Biochemist: The target is a DUF6917 domain-containing protein from unclassified Candidatus Bathyarchaeota: MSKSPYDTTKITPSLYGNRSPVEGKVVAILHVSFKDRGLKLIDTKSRAVLRHEIHEIMITDEKKAAPGGGADRVAAVAFFEITRGGLIVTGDAVTAAGHKIGDLVGYDENHMPNHLGIILYAPTLDEPTLAVGDKIAFRRPN

The starting design is a 78-residue minibinder: SRLSDAELRAALLAALDRMGGEEADYAAKFVNNHFDQIEREASSEAEIDERIYDLFRVLRSLFGDDPEFNRDLDELQQ

Structure prediction before any mutation:
């Protein structure tokens, strides 16, 4: 059995696990909910985001939400501005003001121009309590 | 400012209606909710101004490639 070109058990957490998280701040609270949003999540698992971009956070309670999948029950929570750019990836834990609001499960590019819709899974659609200026962070699970 | 919050709200909704389409309809829901939040929550003129400024930032980000809508925003933001 051949080994991979690099042994993942020898890759230290400091090389990948110490990357600074992608960060943003809440610019506006949406307070919009859908029973039948019809989101079609793009196939890609990761997206690069740049400082100053404004993107949308949405939450679904549908466990089937994943890249290439869909989501119909959706709470559109907030617009936020990227303050520290980088790569966001499905599986990231997402926090607002230090409190976890969901796990990143995919992206929507079809319903708003010039924006990434970032879809999180949470066990309920209860809208998290957010305020303008709250810090958003995307952290890899490791 | 030259327009009241209610006049600004109505003008923004009219501009979105002129643009039309699903994206504009979604933005109109956001605009209505945003002004409702201002009415319920803002405690100072400075906070109102800040929230209105943020609303314009979001709308320009969403529709930055629509020249007629951006001209509407330019007129209203003055």
């Amino acid at each position: 059995m051949s080994k991979s070109p690099y042994d993942t058990t020898k890759i230290t957490p400091s090389l990948y696990g110490n990357r600074s998280p992608v960060e943003g701040k809440v610019v506006a609270i949406l307070h919009v909910s859908f029973k039948d949003r019809g989101l079609k999540l793009i196939d890609t698992k990761s997206r690069a985001v740049l400082r100053h971009e404004i993107h949308e956070i949405m939450i679904t309670d549908e466990k089937k939400a994943a890249p290439g999948g869909g989501a119909d029950r959706v709470a559109a929570v907030a617009f936020f501005e990227i303050t520290r750019g980088g790569l966001i990836v499905t599986g990231d834990a997402v926090t607002a003001a230090g409190h976890k609001i969901g796990d990143l499960v995919g992206y929507d590019e079809n319903h708003m121009p010039n924006h990434l819709g970032i879809i999180l899974y949470a066990p309920t659609l209860d809208e998290p309590t957010l305020a303008v200026g709250d810090k958003i962070a995307f952290r890899r699970p490791n | 400012s030259r327009l009241s919050d209610a006049e600004l709200r109505a003008a923004l909704l009219a501009a979105l209606d002129r643009m039309g389409g699903e994206e504009a309809d979604y933005a109109a829901k956001f605009v209505n909710n945003h002004f409702d939040q201002i009415e319920r929550e803002a405690s100072s003129e400075a906070e109102i101004d800040e929230r209105i400024y943020d609303l314009f930032r979001v709308l320009r980000s969403l529709f930055g490639d629509d020249p007629e809508f951006n001209r509407d925003l330019d007129e209203l933001q003055q």

How does it sit?

Structural biologist: Its second and third helices lie across the target's strands and neighboring loops. From helix 2, Y26 and F30 rest on a largely hydrophobic target surface including A28, L30, V32 and F34, while N33 and Q37 hydrogen-bond to target backbone. From helix 3, V58 and L62 cover target F79, and R57 pairs with target E81. All structures and binding effects here are computed; none of these binders has been made or tested.

Biochemist: What does E22D/E23R/N33L do?

Structural biologist: Together these mutations are predicted to be harmless, with no clear gain, so the starting design stays. In helix 2, position 22 makes no lasting contact either way. R23 packs on target H111 and hydrogen-bonds to the backbone of target N110, while L33 gives up the asparagine's backbone bonds. Gains and losses may cancel.

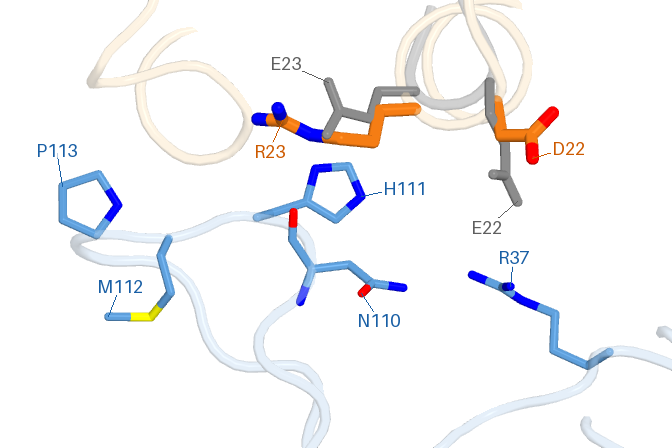
E23R and E22D near target N110 and H111, with old side chains gray, new ones orange and target residues blue. Each close-up shows one of several predicted models, with close polar atoms joined by dashes; some don't hold up in repeat predictions, and the text doesn't count them.

Biochemist: And S61H, in helix 3?

Structural biologist: Predicted affinity decreases. Serine hydrogen-bonds to target H115. Histidine instead packs against it and bonds to the backbone of target I54 and N114. The extra contacts may not repay the cost of fitting a ring here.

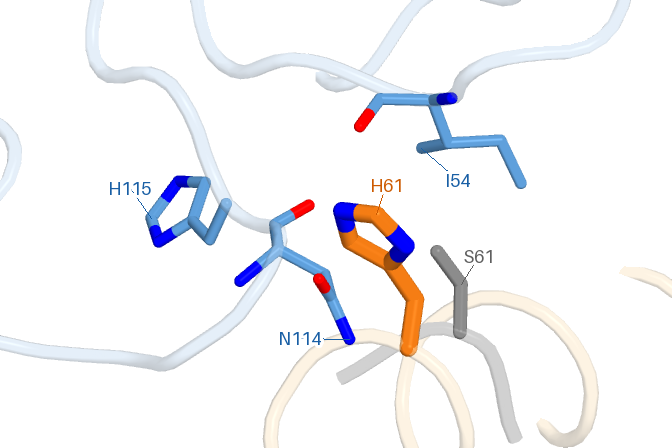
S61H with target I54, N114 and H115.

Biochemist: What about F30K?

Structural biologist: It is predicted to be very harmful, leaving no reliable binding pose. The phenylalanine lies against target A28 and L30, and burying a charge on that nonpolar patch is probably costly.

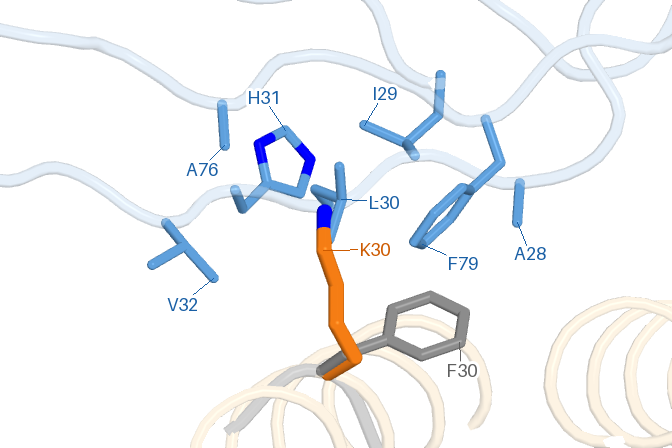
F30K laid onto the earlier design's pose, with target A28, L30 and F79.

Biochemist: How does R57N fare?

Structural biologist: The calculation disfavors it. Arginine lies along target I54 and forms a salt bridge with target E81. The short, neutral asparagine loses that bridge and only grazes I54, suggesting that reach and charge matter.

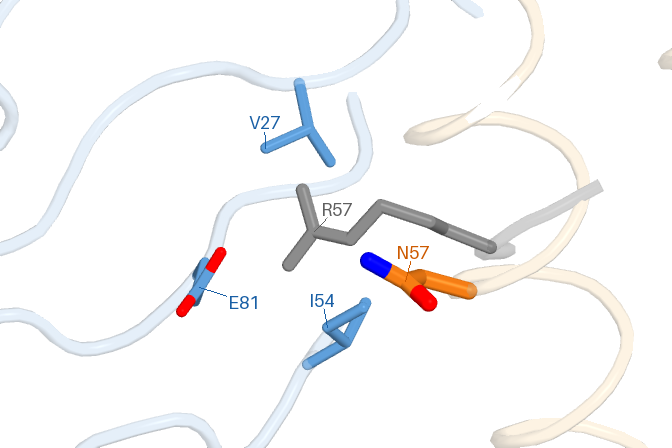
R57N with target I54 and E81.

Biochemist: And L62T?

Structural biologist: The predicted effect is negative. Leucine touches target F79 and H115; threonine keeps H115 and meets target H111, but leaves F79. It seems too short to cover that aromatic ring.

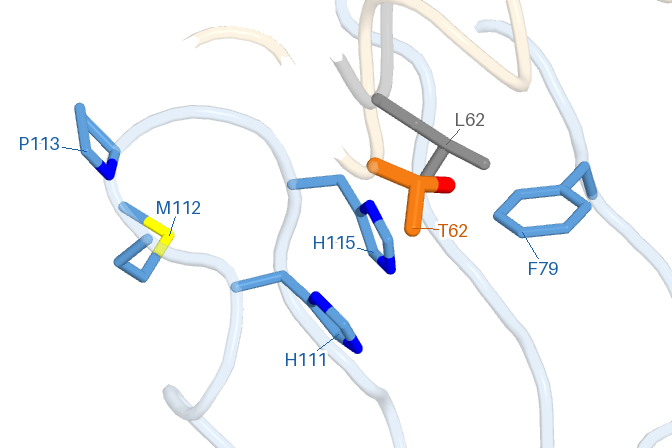
L62T with target F79, H111 and H115.

Biochemist: What happens with N33L/D54E/V58A?

Structural biologist: This mutant is strongly disfavored by the calculation, and its placement is uncertain. It alters the binder's backbone-bonding asparagine, the aspartate against target V27 and the valine on target F79. N33L was tolerated in another combination, which casts suspicion on helix 3, but no mutation is isolated.

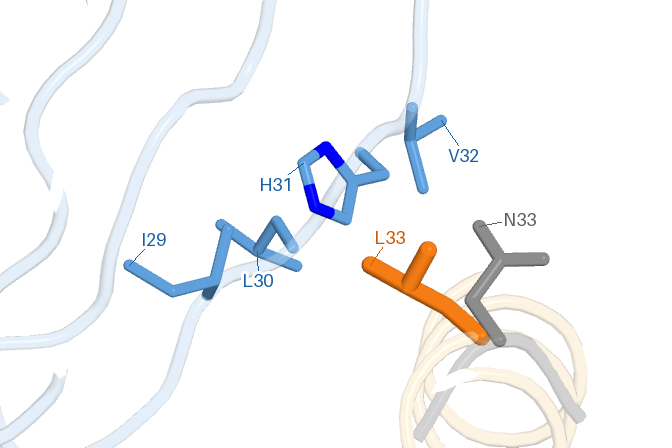
N33L laid onto the earlier design's pose, with target L30 and H31.

Biochemist: What does S61Y give?

Structural biologist: Lower predicted affinity. Like histidine, tyrosine packs on target I54, N114 and H115 and bonds to the N114 backbone, but loses serine's hydrogen bond to H115. Both results suggest a small polar side chain fits better.

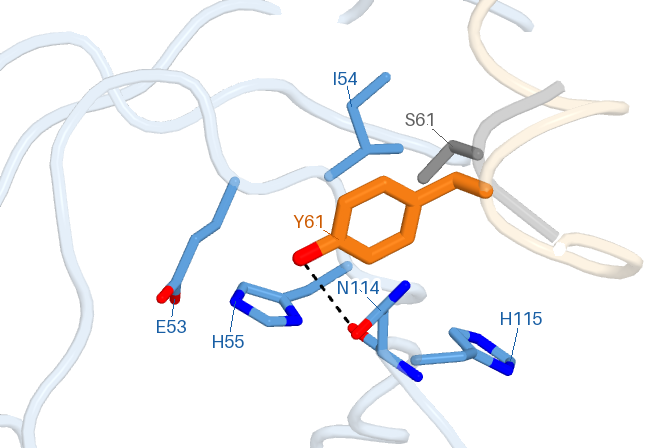
S61Y with target I54, N114 and H115.

Biochemist: And Y26H, in helix 2?

Structural biologist: It is predicted to be helpful and becomes the best design so far. Tyrosine touches target V32, F34 and A76 and hydrogen-bonds to target E56; histidine packs on target F34 and R37. Elsewhere, binder E23 and L62 engage target H111, and binder S61 bonds to the backbone of target I54. Perhaps the smaller ring lets both helices settle better.

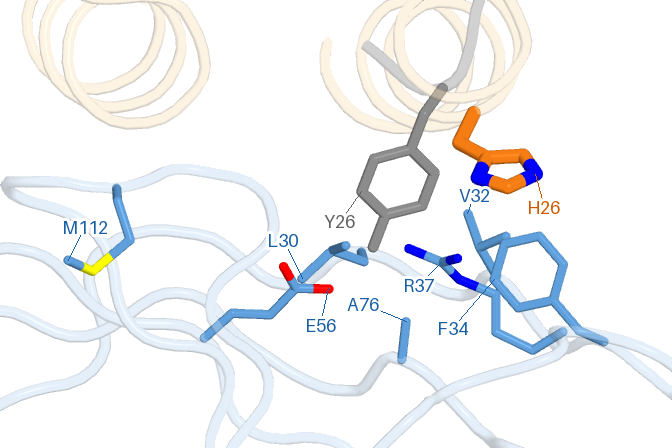
Y26H with target V32, F34, R37 and E56.

Biochemist: What does E23D do on that background?

Structural biologist: Predicted affinity decreases. The glutamate now has a salt bridge with target R37 and a hydrogen bond to target H111. Aspartate, one carbon shorter, keeps only packing on H111, and binder F63 loses contact with that histidine.

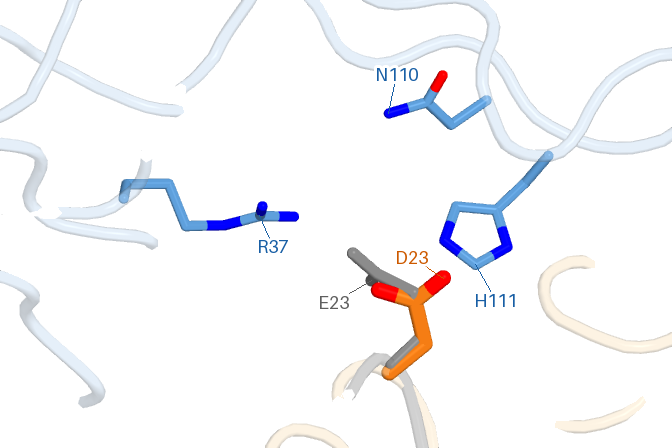
E23D with target R37, N110 and H111.

Biochemist: How about V58I?

Structural biologist: The predicted effect is positive, so it joins Y26H in the best design so far. Valine touches target F79, whereas isoleucine also reaches target V27 and I54. Its extra carbon plausibly fills hydrophobic space between them.

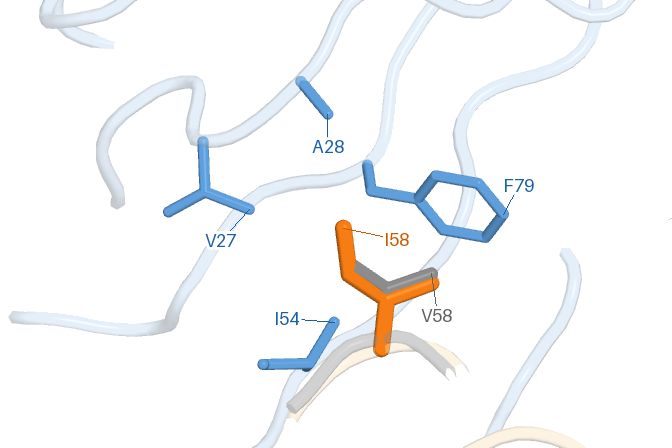
V58I with target V27, I54 and F79.

Biochemist: And N33R?

Structural biologist: Predicted affinity falls sharply. Asparagine's amide bonds to the backbone of both target L30 and H31; arginine keeps the L30 bond but merely packs on H31. Binder H26, K29 and Q37 also lose contacts, despite gains along helix 3. Since the leucine mutant was tolerated, displacement of helix 2 may matter more than the missing bond.

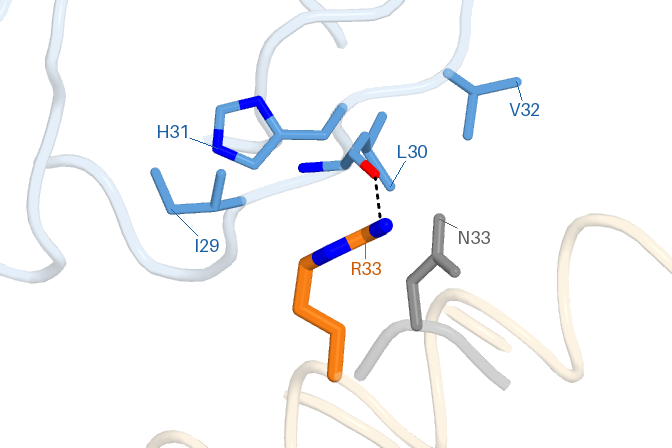
N33R with target L30 and H31.

Biochemist: What about E23D with I58 in place?

Structural biologist: It is again disfavored by the calculation. Aspartate hydrogen-bonds to target N110 and packs on target H111, but lacks the glutamate's salt bridge to target R37, which may explain the loss.

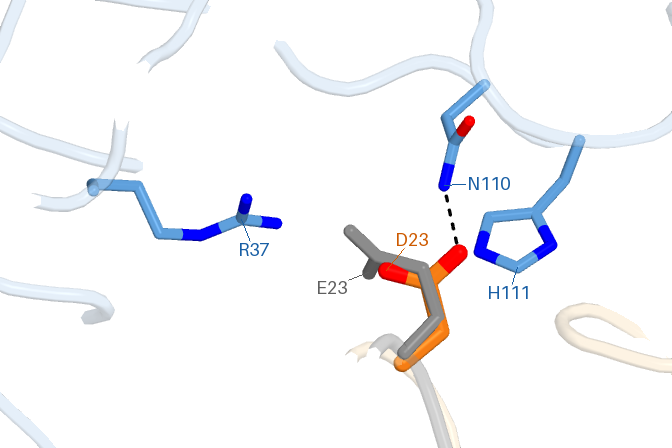
E23D beside target R37, N110 and H111.

Biochemist: How does E23Q/F30I/D65Y come out?

Structural biologist: The predicted effect is strongly negative. Neutral Q23 only brushes target R37, I30 keeps target L30 and F79 but loses A28, and Y65, in a binder loop, packs on target M112. Binder N33 and S61 also lose bonds to target backbone. The lost charge pair and aromatic ring are both plausible causes.

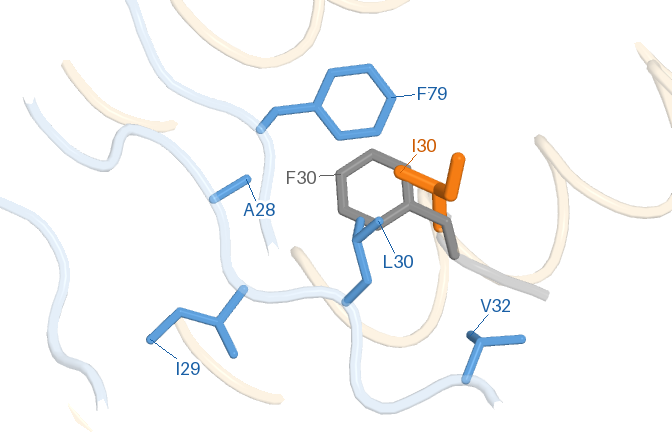
F30I with target A28, L30 and F79.

Biochemist: And L62G?

Structural biologist: It is predicted to be very harmful. Leucine packs on target F79, H111 and H115, while glycine makes only glancing contacts, and binder H26 and F63 lose packing too. Glycine probably leaves a cavity and may loosen the helix.

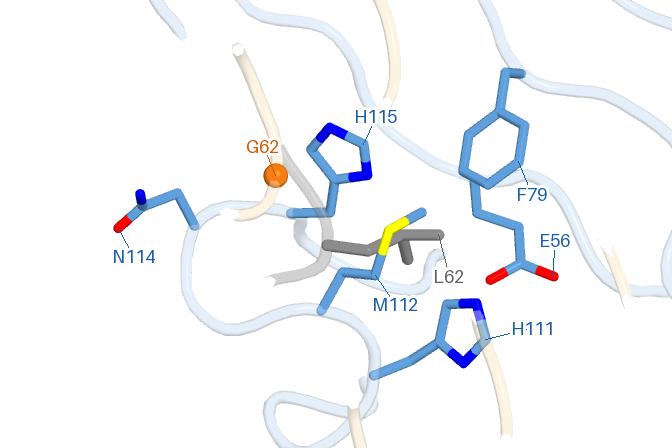
L62G with target F79, H111 and H115.

Biochemist: What of F30Y/R57H/L62Y?

Structural biologist: The calculation strongly disfavors it and finds no dependable pose. Both binder residues that become tyrosine normally touch target F79, so added bulk and hydroxyls may fit poorly. Histidine also replaces the arginine paired with target E81. These effects cannot be separated.

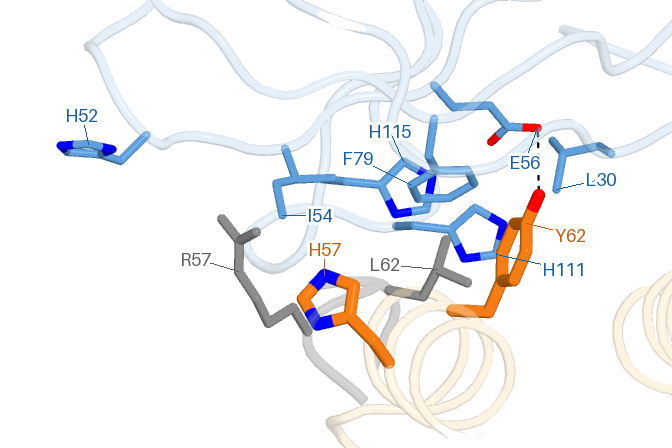
L62Y and R57H laid onto the earlier design's pose, with target I54, F79 and H115.

Biochemist: And A15L/E23D/L62M?

Structural biologist: Predicted affinity increases, and all three carry into the best design so far. L15, in helix 1, has no persistent target contact, just like the alanine. M62 packs on target F79 and H115 but releases H111. D23 now keeps the salt bridge to target R37 and hydrogen-bonds to target N110 and H111, despite the like charge of target D108 nearby. Binder H26 gains hydrogen bonds to target R37 and E56. E23D alone was disfavored, so flexible methionine may allow this polar network to form, though no single mutation can take the credit.

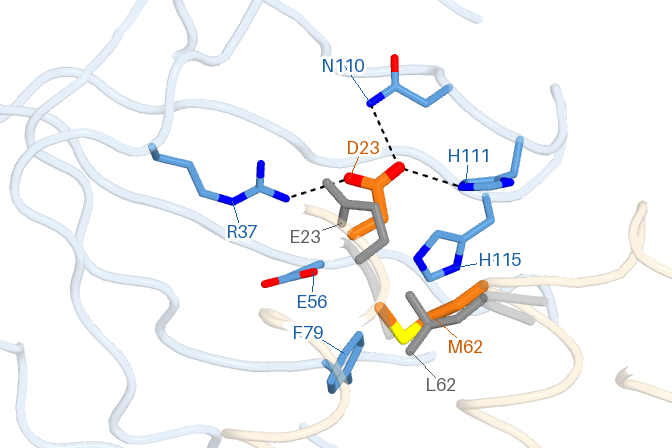
L62M and E23D with target R37, F79, N110, H111 and H115.

Biochemist: What does D23T/K29E/D54G do?

Structural biologist: It is predicted to be very harmful, with no convincing pose. The binder loses the charge facing target R37, the lysine lying on target V32 and F34, and the side chain against target V27. Any of these could contribute.

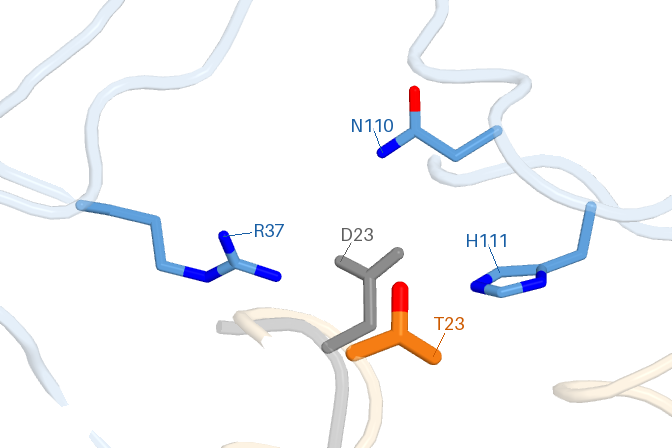
D23T laid onto the earlier design's pose, with target R37, N110 and H111.

Biochemist: Which design is best overall?

Structural biologist: The one carrying A15L/E23D/Y26H/V58I/L62M, with a confidently modelled interface and a large predicted improvement over the start: SRLSDAELRAALLALLDRMGGEDADHAAKFVNNHFDQIEREASSEAEIDERIYDLFRILRSMFGDDPEFNRDLDELQQ

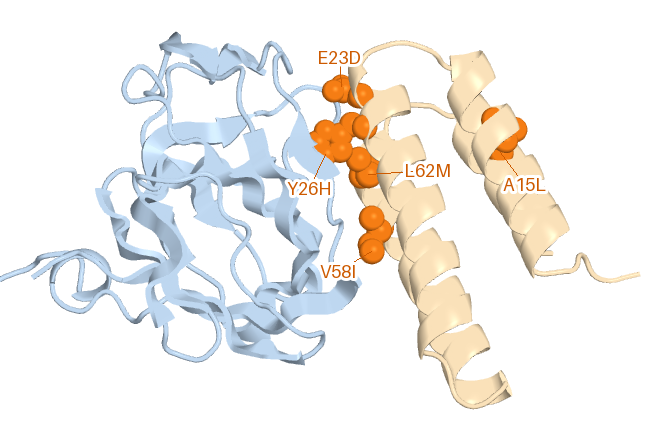
The final complex, with the target pale blue, the binder pale orange and side chains that differ from the start as orange spheres.

Biochemist: So what does this target want from a binder?

Structural biologist: The predictions favor a snug hydrophobic center around target F79, supplied by binder F30, I58 and a long nonpolar residue at 62, leucine or methionine. Around it, they favor histidine at 26 between target F34, R37 and E56, and an acid at 23 facing target R37: glutamate, or aspartate when accompanied by L15 and M62. They also favor binder R57 reaching target E81, a small serine at 61 beside target H115, and asparagine over arginine at 33, along the target's backbone.

They disfavor lysine at 30, shortening 57 or 62, and rings at 61. More contacts do not always mean higher predicted affinity, and a mutation's value can depend on its neighbors.